# A nanobody meets a receiver domain

The starting design is a nanobody lying across two helices of its target and the loop and strand between them. That target is a response regulator receiver domain-containing protein from Algoriphagus. All structures and binding effects here come from computation, and none has been measured in a lab.

Target sequence: MKIKLLIIDDDKVSLLIAEKFLIVSGIKKIVQEILIFNKPIDALKLLFAAEDNDEMCQLWILLDINMPKISGWDFLNRVESVDLKKDVKVIMLTSSISEEDKNRAASYNSVYGYISKPLDMDKCNEIKQIILNSENGI

Starting nanobody: DVQLQESGGGLVQAGGSLRLSCAASGSVDSFFAMGWWRQAPGKEREFVARIFVGGRTDLADSVKGRFTISIDSAENTLALQMNRLKPEDTAVYYCFAQLGSGYWGQGTQVTVSS

In silico complex, binder last:
Amino acid sequence: MKIKLLIIDDDKVSLLIAEKFLIVSGIKKIVQEILIFNKPIDALKLLFAAEDNDEMCQLWILLDINMPKISGWDFLNRVESVDLKKDVKVIMLTSSISEEDKNRAASYNSVYGYISKPLDMDKCNEIKQIILNSENGI
Amino acid sequence: DVQLQESGGGLVQAGGSLRLSCAASGSVDSFFAMGWWRQAPGKEREFVARIFVGGRTDLADSVKGRFTISIDSAENTLALQMNRLKPEDTAVYYCFAQLGSGYWGQGTQVTVSS
């Protein structure tokens, strides 16, 4: 089974830091591809592209909440408003530590984790654990 | 550090029911998710059921309609109600909690005789 990891954050520095920590953590032993998006609309375009039957894969998304124009919440609402015919799972990766945001994230069917920025090696290991412990990690 | 302790396992005939419980040392309402995984002899550990903070649930296809997962905030426990048990449900059942890192219990044996 193929796993692609998408990282979506409007802050380019946050994207580079996250990618670097995740690669150093050995996440490429679990995921085959890491894609970074500083504009959520570009990730949506990829998710909503017509099915091309190129492979069966699981998509994992590390998603920031506070982004201009399309927030992490707007992103989740769009993803869950349609049947994507794709296995899409989300981990929130966000500066928000509020219990309200954590509870809201947990109400989305696609969300499997909530991790506060900044990333460190322990949080990267937590991300790997969430991915490996999903039923469909195969 | 979170401690998890399962109880309620045992021997039951096919078609029967069991209720598993998991006691947690921390508040069950503070975890992002809690759940049950199982491992049969010679097989890999597999997902059974998960409950997220706020009450959303996720169940493996093999147990949908037969198993129900719940949190009892007053008793500070996670429960798994297992109905219409089949011999293939025989396994060690592990409680799991997600709070930053993942935490596992020691497991409780469930044996379903035909």

Numbering runs sequentially along each chain, without an antibody scheme. The nanobody's F32, in CDR1, rests on target K102, A106 and the stretch from V111 to Y114. In CDR2, R50 and F52 press on target Y112, while R56 hydrogen-bonds to the backbone nearby. CDR3 reaches target Q129 and I130, and framework residue W37 meets target N133. Every substitution is made in the nanobody and compared with the working design, the best so far.

## The flanking helices

What happens with S to F at position 30, where the CDR1 serine only grazes target K102? The predicted effect is negative. The phenylalanine merely brushes target E99 and K102, so it probably adds greasy surface with nowhere to bury it.

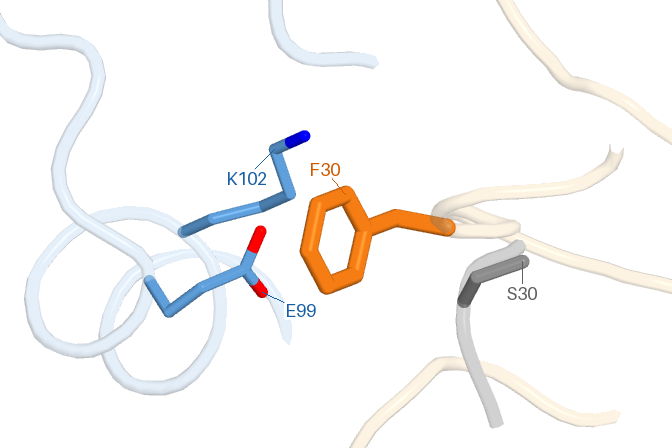
S to F at position 30 near target E99 and K102, with the old side chain gray, the new one orange and the target blue. Here and below, any dashes link polar atoms that lie close in one sampled model; only those that persist from model to model count as bonds in the text.

How about S to R at position 101, a CDR3 serine in faint contact with target E126 and Q129? This is computed to be favorable, and R101 joins the working design. It packs against target E126 and hydrogen-bonds to it through the nanobody's backbone. A positive charge plausibly suits this acidic neighbor.

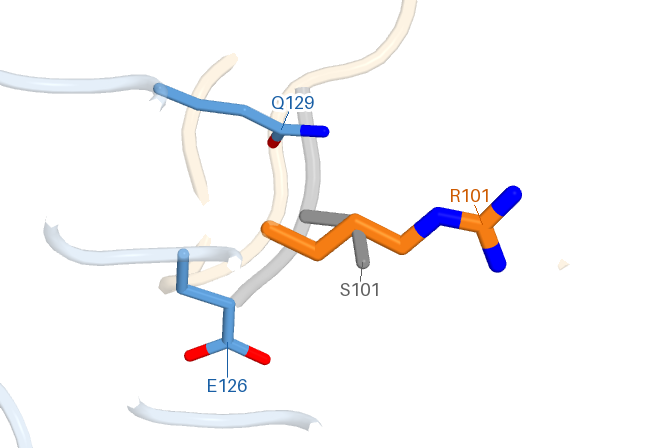
S to R at position 101, beside target E126 and Q129.

Does V to I at position 53 matter, where CDR2 leans on target N103? Predicted affinity is about the same, so valine stays. Isoleucine makes the same contact, and a backbone hydrogen bond from nanobody S30 to target K102 disappears.

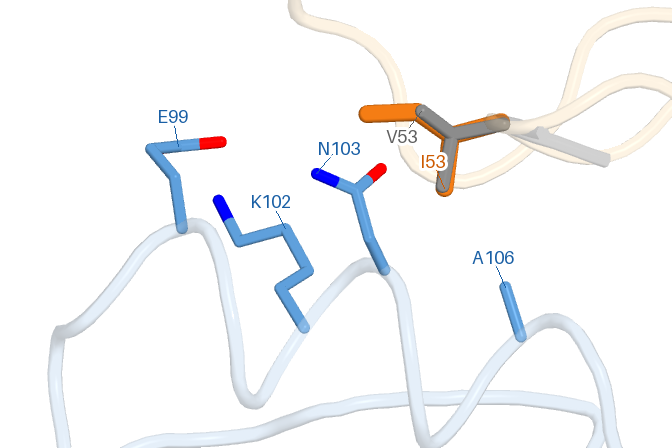
V to I at position 53, with target E99, K102, N103 and A106.

## The loop and strand around target Y112

What if S to R at position 30 is paired with R to N at position 56? S30 has that bond to target K102, while R56 bonds to the backbone of target A106, Y108, N109 and V111 and packs on Y108 and N109. The pair is far less likely to bind, by the model, and no reliable pose emerges. Asparagine may be too short for arginine's network, though either substitution could be responsible.

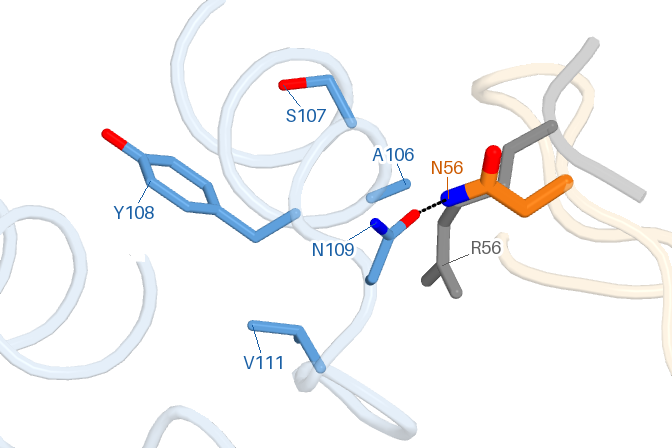
R to N at position 56, with target A106, S107, Y108, N109 and V111.

What does R to G at position 50 do to a residue lying against target Y112? It is expected to reduce affinity sharply, and the complex cannot be placed with confidence. Removing the side chain presumably leaves the tyrosine without an important support.

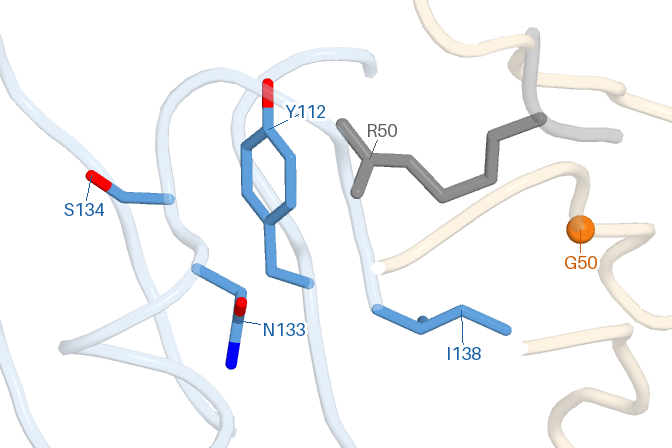
R to G at position 50, near target Y112, N133, S134 and I138.

How does Q to E at position 98 fare, when this CDR3 glutamine bonds to target Y112's backbone and packs on I130? The predicted effect is negative. The nanobody shifts, and glutamate bonds to target Y114's backbone and packs on Y114 and I115. Some contacts form elsewhere, but CDR2 loses packing on target Y112, N103 and Y108. Repulsion from nearby target E126 is a likely cause.

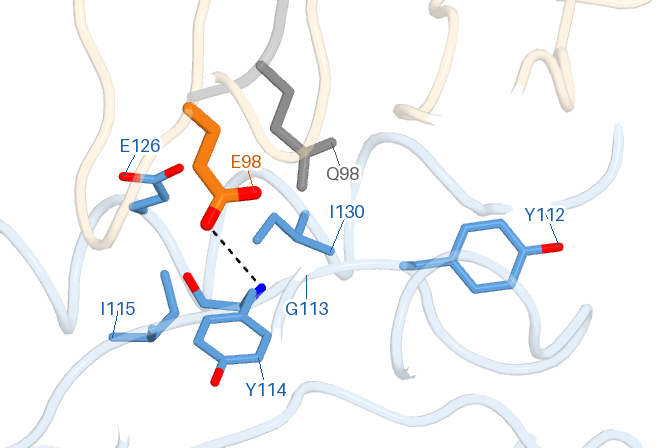
Q to E at position 98, with target Y112 through I115, E126 and I130.

What about R to K at position 50 together with G to K at position 102? The arginine sits on target Y112, and the CDR3 glycine's backbone bonds to target Q129. The combination is computed to be strongly unfavorable and yields no dependable pose. Keeping a positive charge at position 50 does not protect this variant, but the two lysines' effects cannot be separated.

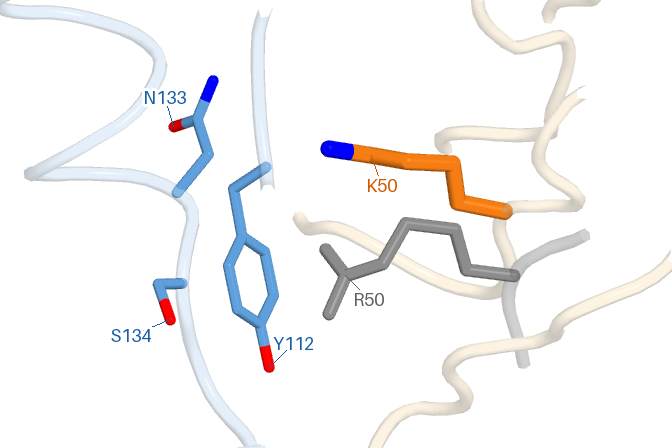
R to K at position 50, near target Y112, N133 and S134.

## CDR2 and the target's last helix

What comes of D to E at position 58 plus G to Y at position 102? The CDR2 aspartate hardly reaches target Y112, and the glycine has its backbone bond to target Q129. Together they are expected to enhance affinity, and both are kept. Glutamate bonds to and packs on target Y112, though close to the like-charged E135. Tyrosine retains the backbone bond and covers target Q129, I130 and N133.

Elsewhere, nanobody R45 gains a bond to target L132's backbone, while R101 loses target E126 and Q98 loses target I130. The added packing may outweigh these losses, but neither substitution can claim the gain alone.

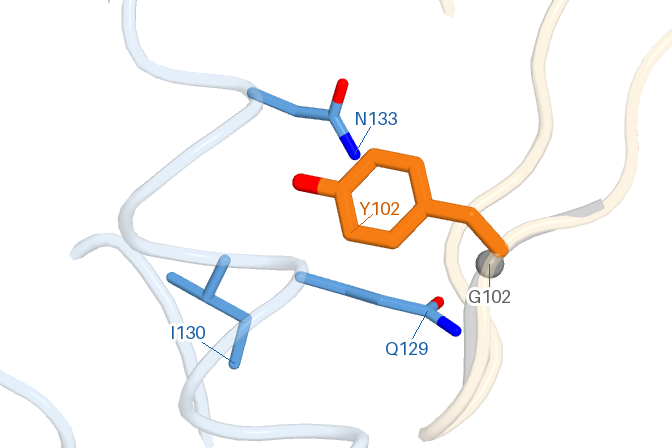
G to Y at position 102, against target Q129, I130 and N133.

Does L to H at position 59, a CDR2 site with no lasting target contact, make a difference? The predicted effect is roughly neutral, and leucine remains. Histidine finds no steady partner either.

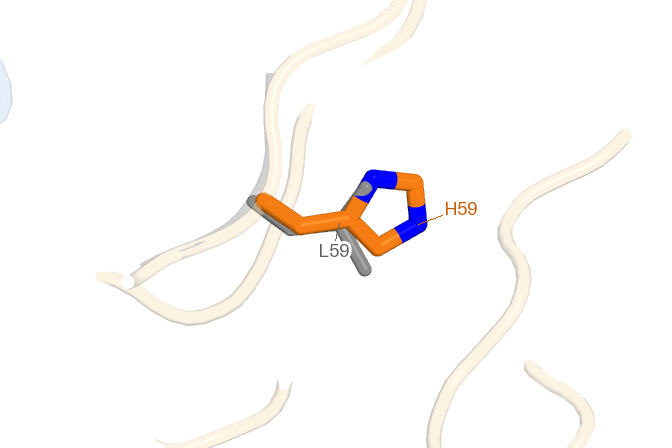
L to H at position 59, with no target residue close enough to draw.

What about R to A at position 50, now that the arginine both packs on target Y112 and bonds to N133's backbone? The variant is much less likely to bind, by the model, which settles on no clear pose. A methyl group is probably too short for either job.

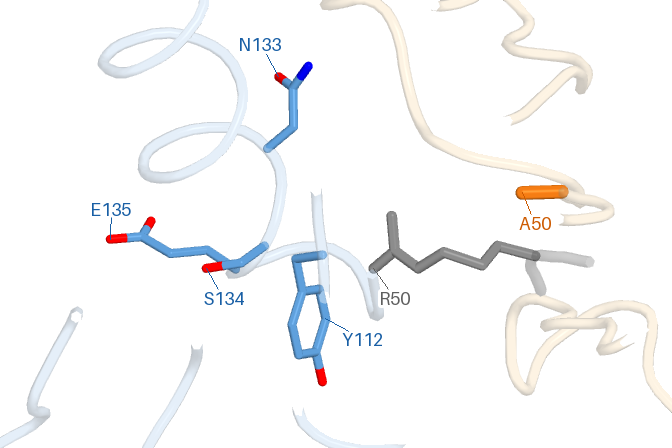
R to A at position 50, near target Y112, N133, S134 and E135.

How does R to Y at position 50 do between those same partners? Again the predicted effect is strongly negative, with no trustworthy pose. Bulk alone seems insufficient, suggesting that the site depends on arginine's reach and flat, hydrogen-bonding tip.

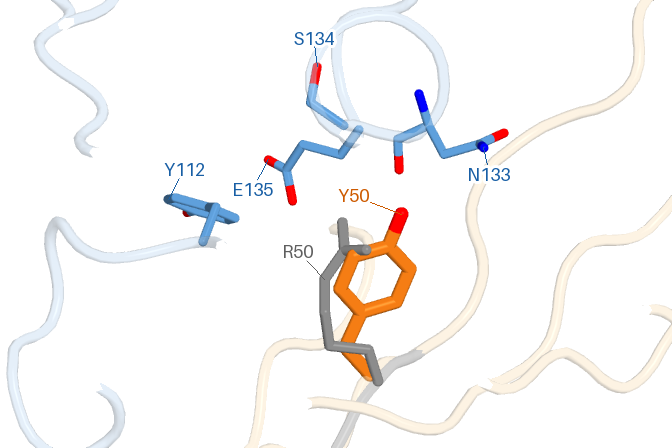
R to Y at position 50, overlaid on the earlier design's pose, with target Y112, N133, S134 and E135.

What follows from F to L at position 52, where the ring rests on target Y112? Affinity is expected to fall steeply, and the binding arrangement becomes uncertain. Leucine is still hydrophobic, but probably cannot replace a broad aromatic face.

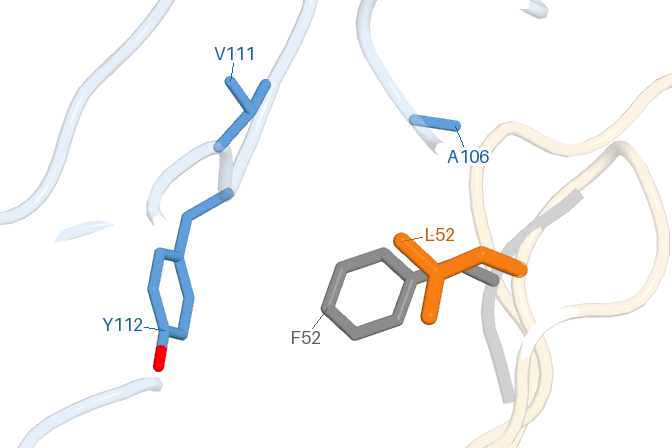
F to L at position 52, beside target A106, V111 and Y112.

## CDR3 and the neighborhood of target Y112

How does Q to L at position 98 work out, with glutamine bonded to target Y112's backbone? The nanobody is more likely to bind, by the model, so L98 is carried forward. Leucine gives up the bond and packs on target E126 and I130, while nanobody F47 loses contact with target E135. Nonpolar packing here appears to be worth more than the hydrogen bond.

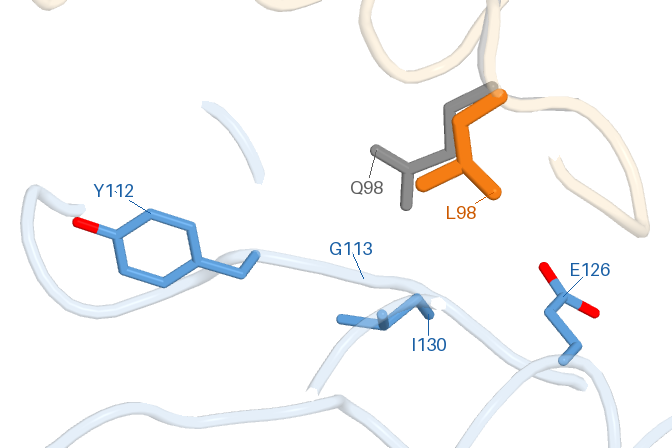
Q to L at position 98, with target Y112, G113, E126 and I130.

What if L to V at position 98 comes with G to F at position 100? Leucine lies on target E126 and I130, and glycine skims target D122 and E126. This is computed to be highly unfavorable, with no convincing pose. Valine may fall short, the new ring may crowd the loop, or both.

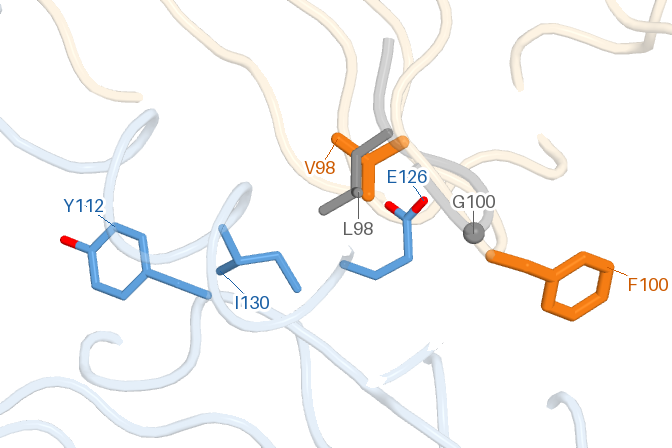
L to V at position 98, near target Y112, E126 and I130.

What does E to T at position 58 bring, when glutamate packs on target Y112 and now bonds to both Y112 and N136? The predicted effect is positive, and T58 enters the working design. Threonine scarcely touches target Y112, but nanobody R50 packs on it, W37 gains packing on target N136, and F47's backbone bonds to N136. Removing a negative charge near target E135 may help this tail settle against the framework.

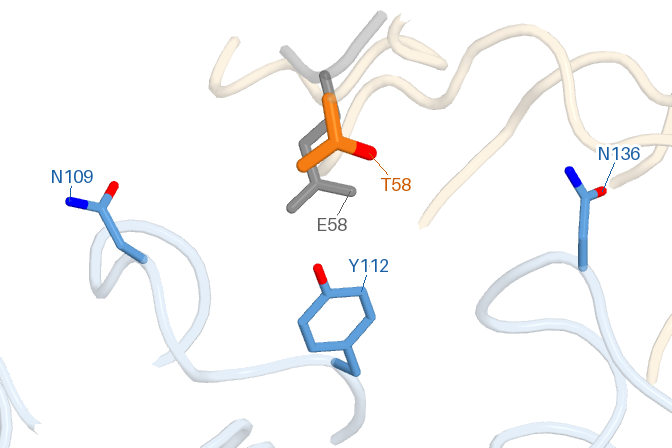
E to T at position 58, with target N109, Y112 and N136.

How does F to L at position 52 behave in this updated design, where the ring still meets target Y112? Once more it is expected to reduce affinity greatly, leaving no reliable pose. The intervening substitutions apparently do not make up for the lost ring.

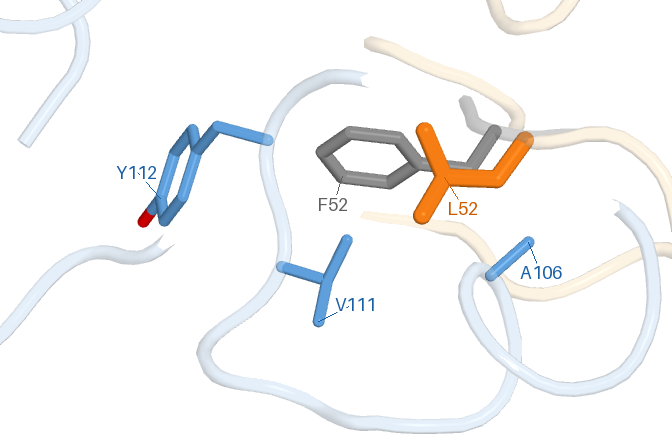
F to L at position 52 in the updated design, near target A106, V111 and Y112.

What about F to M at position 52 with L to R at position 98, replacing the residues on target Y112 and on target E126 and I130? The pair is far less likely to bind, by the model, and its placement is unresolved. Losing the ring fits the earlier results, although a bulky charge beside target I130 could also contribute.

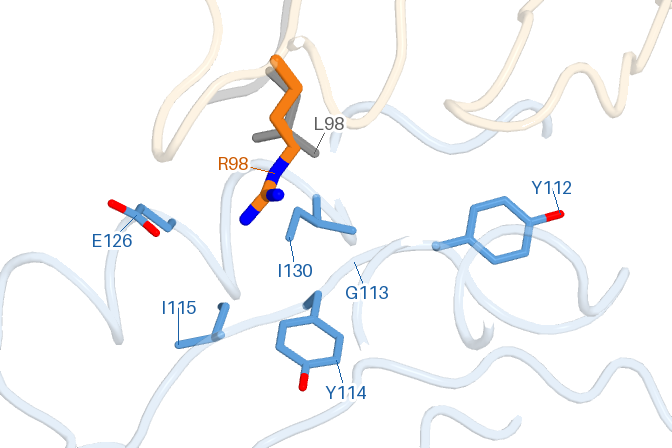
L to R at position 98, with target Y112 through I115, E126 and I130.

What happens with Y to G at position 102, where tyrosine covers target Q129, I130 and N133 and its backbone bonds to Q129? The reversal is computed to be very unfavorable. Glycine only grazes target E126 and Q129, and the pose shifts. Nanobody W37 loses target E135 and N136, and R45 loses its bond to target L132. In this design, the tyrosine seems to hold the neighboring framework contacts in place.

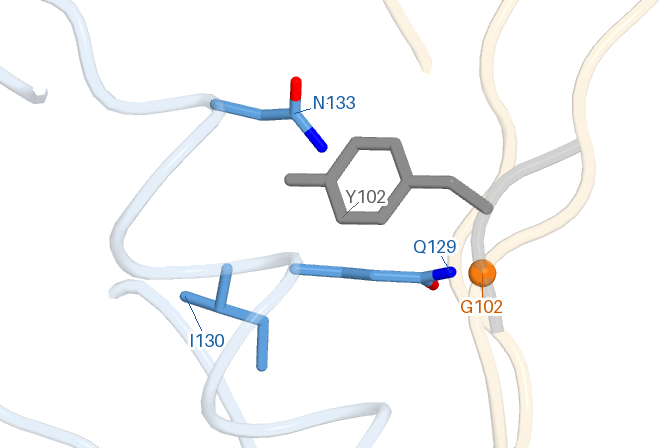
Y to G at position 102, beside target Q129, I130 and N133.

## What the target asks of a binder

The best design carries T58, L98, R101 and Y102. It is far more likely to bind than the starting nanobody, by the model, and its interface is predicted with confidence.

Final nanobody: DVQLQESGGGLVQAGGSLRLSCAASGSVDSFFAMGWWRQAPGKEREFVARIFVGGRTTLADSVKGRFTISIDSAENTLALQMNRLKPEDTAVYYCFALLGRYYWGQGTQVTVSS

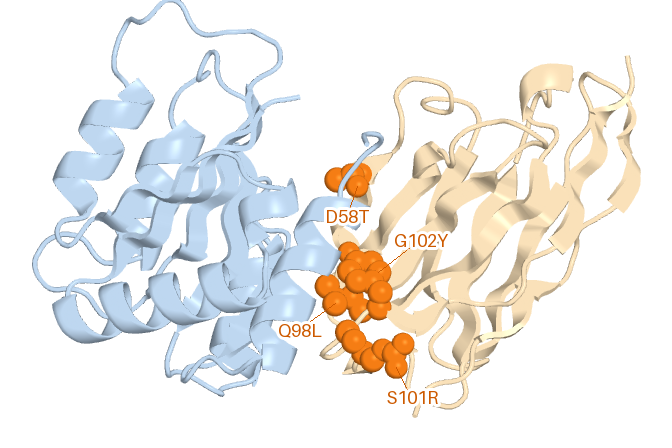
The final complex, with the target pale blue, the nanobody pale orange and side chains that differ from the start as orange spheres.

The predictions favor surrounding target Y112 with an aromatic ring at nanobody position 52 and arginine at 50, which also bonds to the backbone of target N133 and S134. Nanobody F32 and R56 hold the adjoining strand and loop, though F32 is never varied and R56 only within a pair.

On the target's last helix, they favor leucine at nanobody position 98 against target E126 and I130, and tyrosine at 102 across target Q129, I130 and N133. Arginine at 101 is favorable when introduced, but its contact does not persist. Small, neutral threonine at 58 beats glutamate, and framework residues W37, R45, F47 and W104 engage the target from L132 to N136.

The predictions argue against replacing nanobody R50 or F52, stripping away the ring at 102, adding phenylalanine at 30, or placing negative charge near target E126 and probably E135.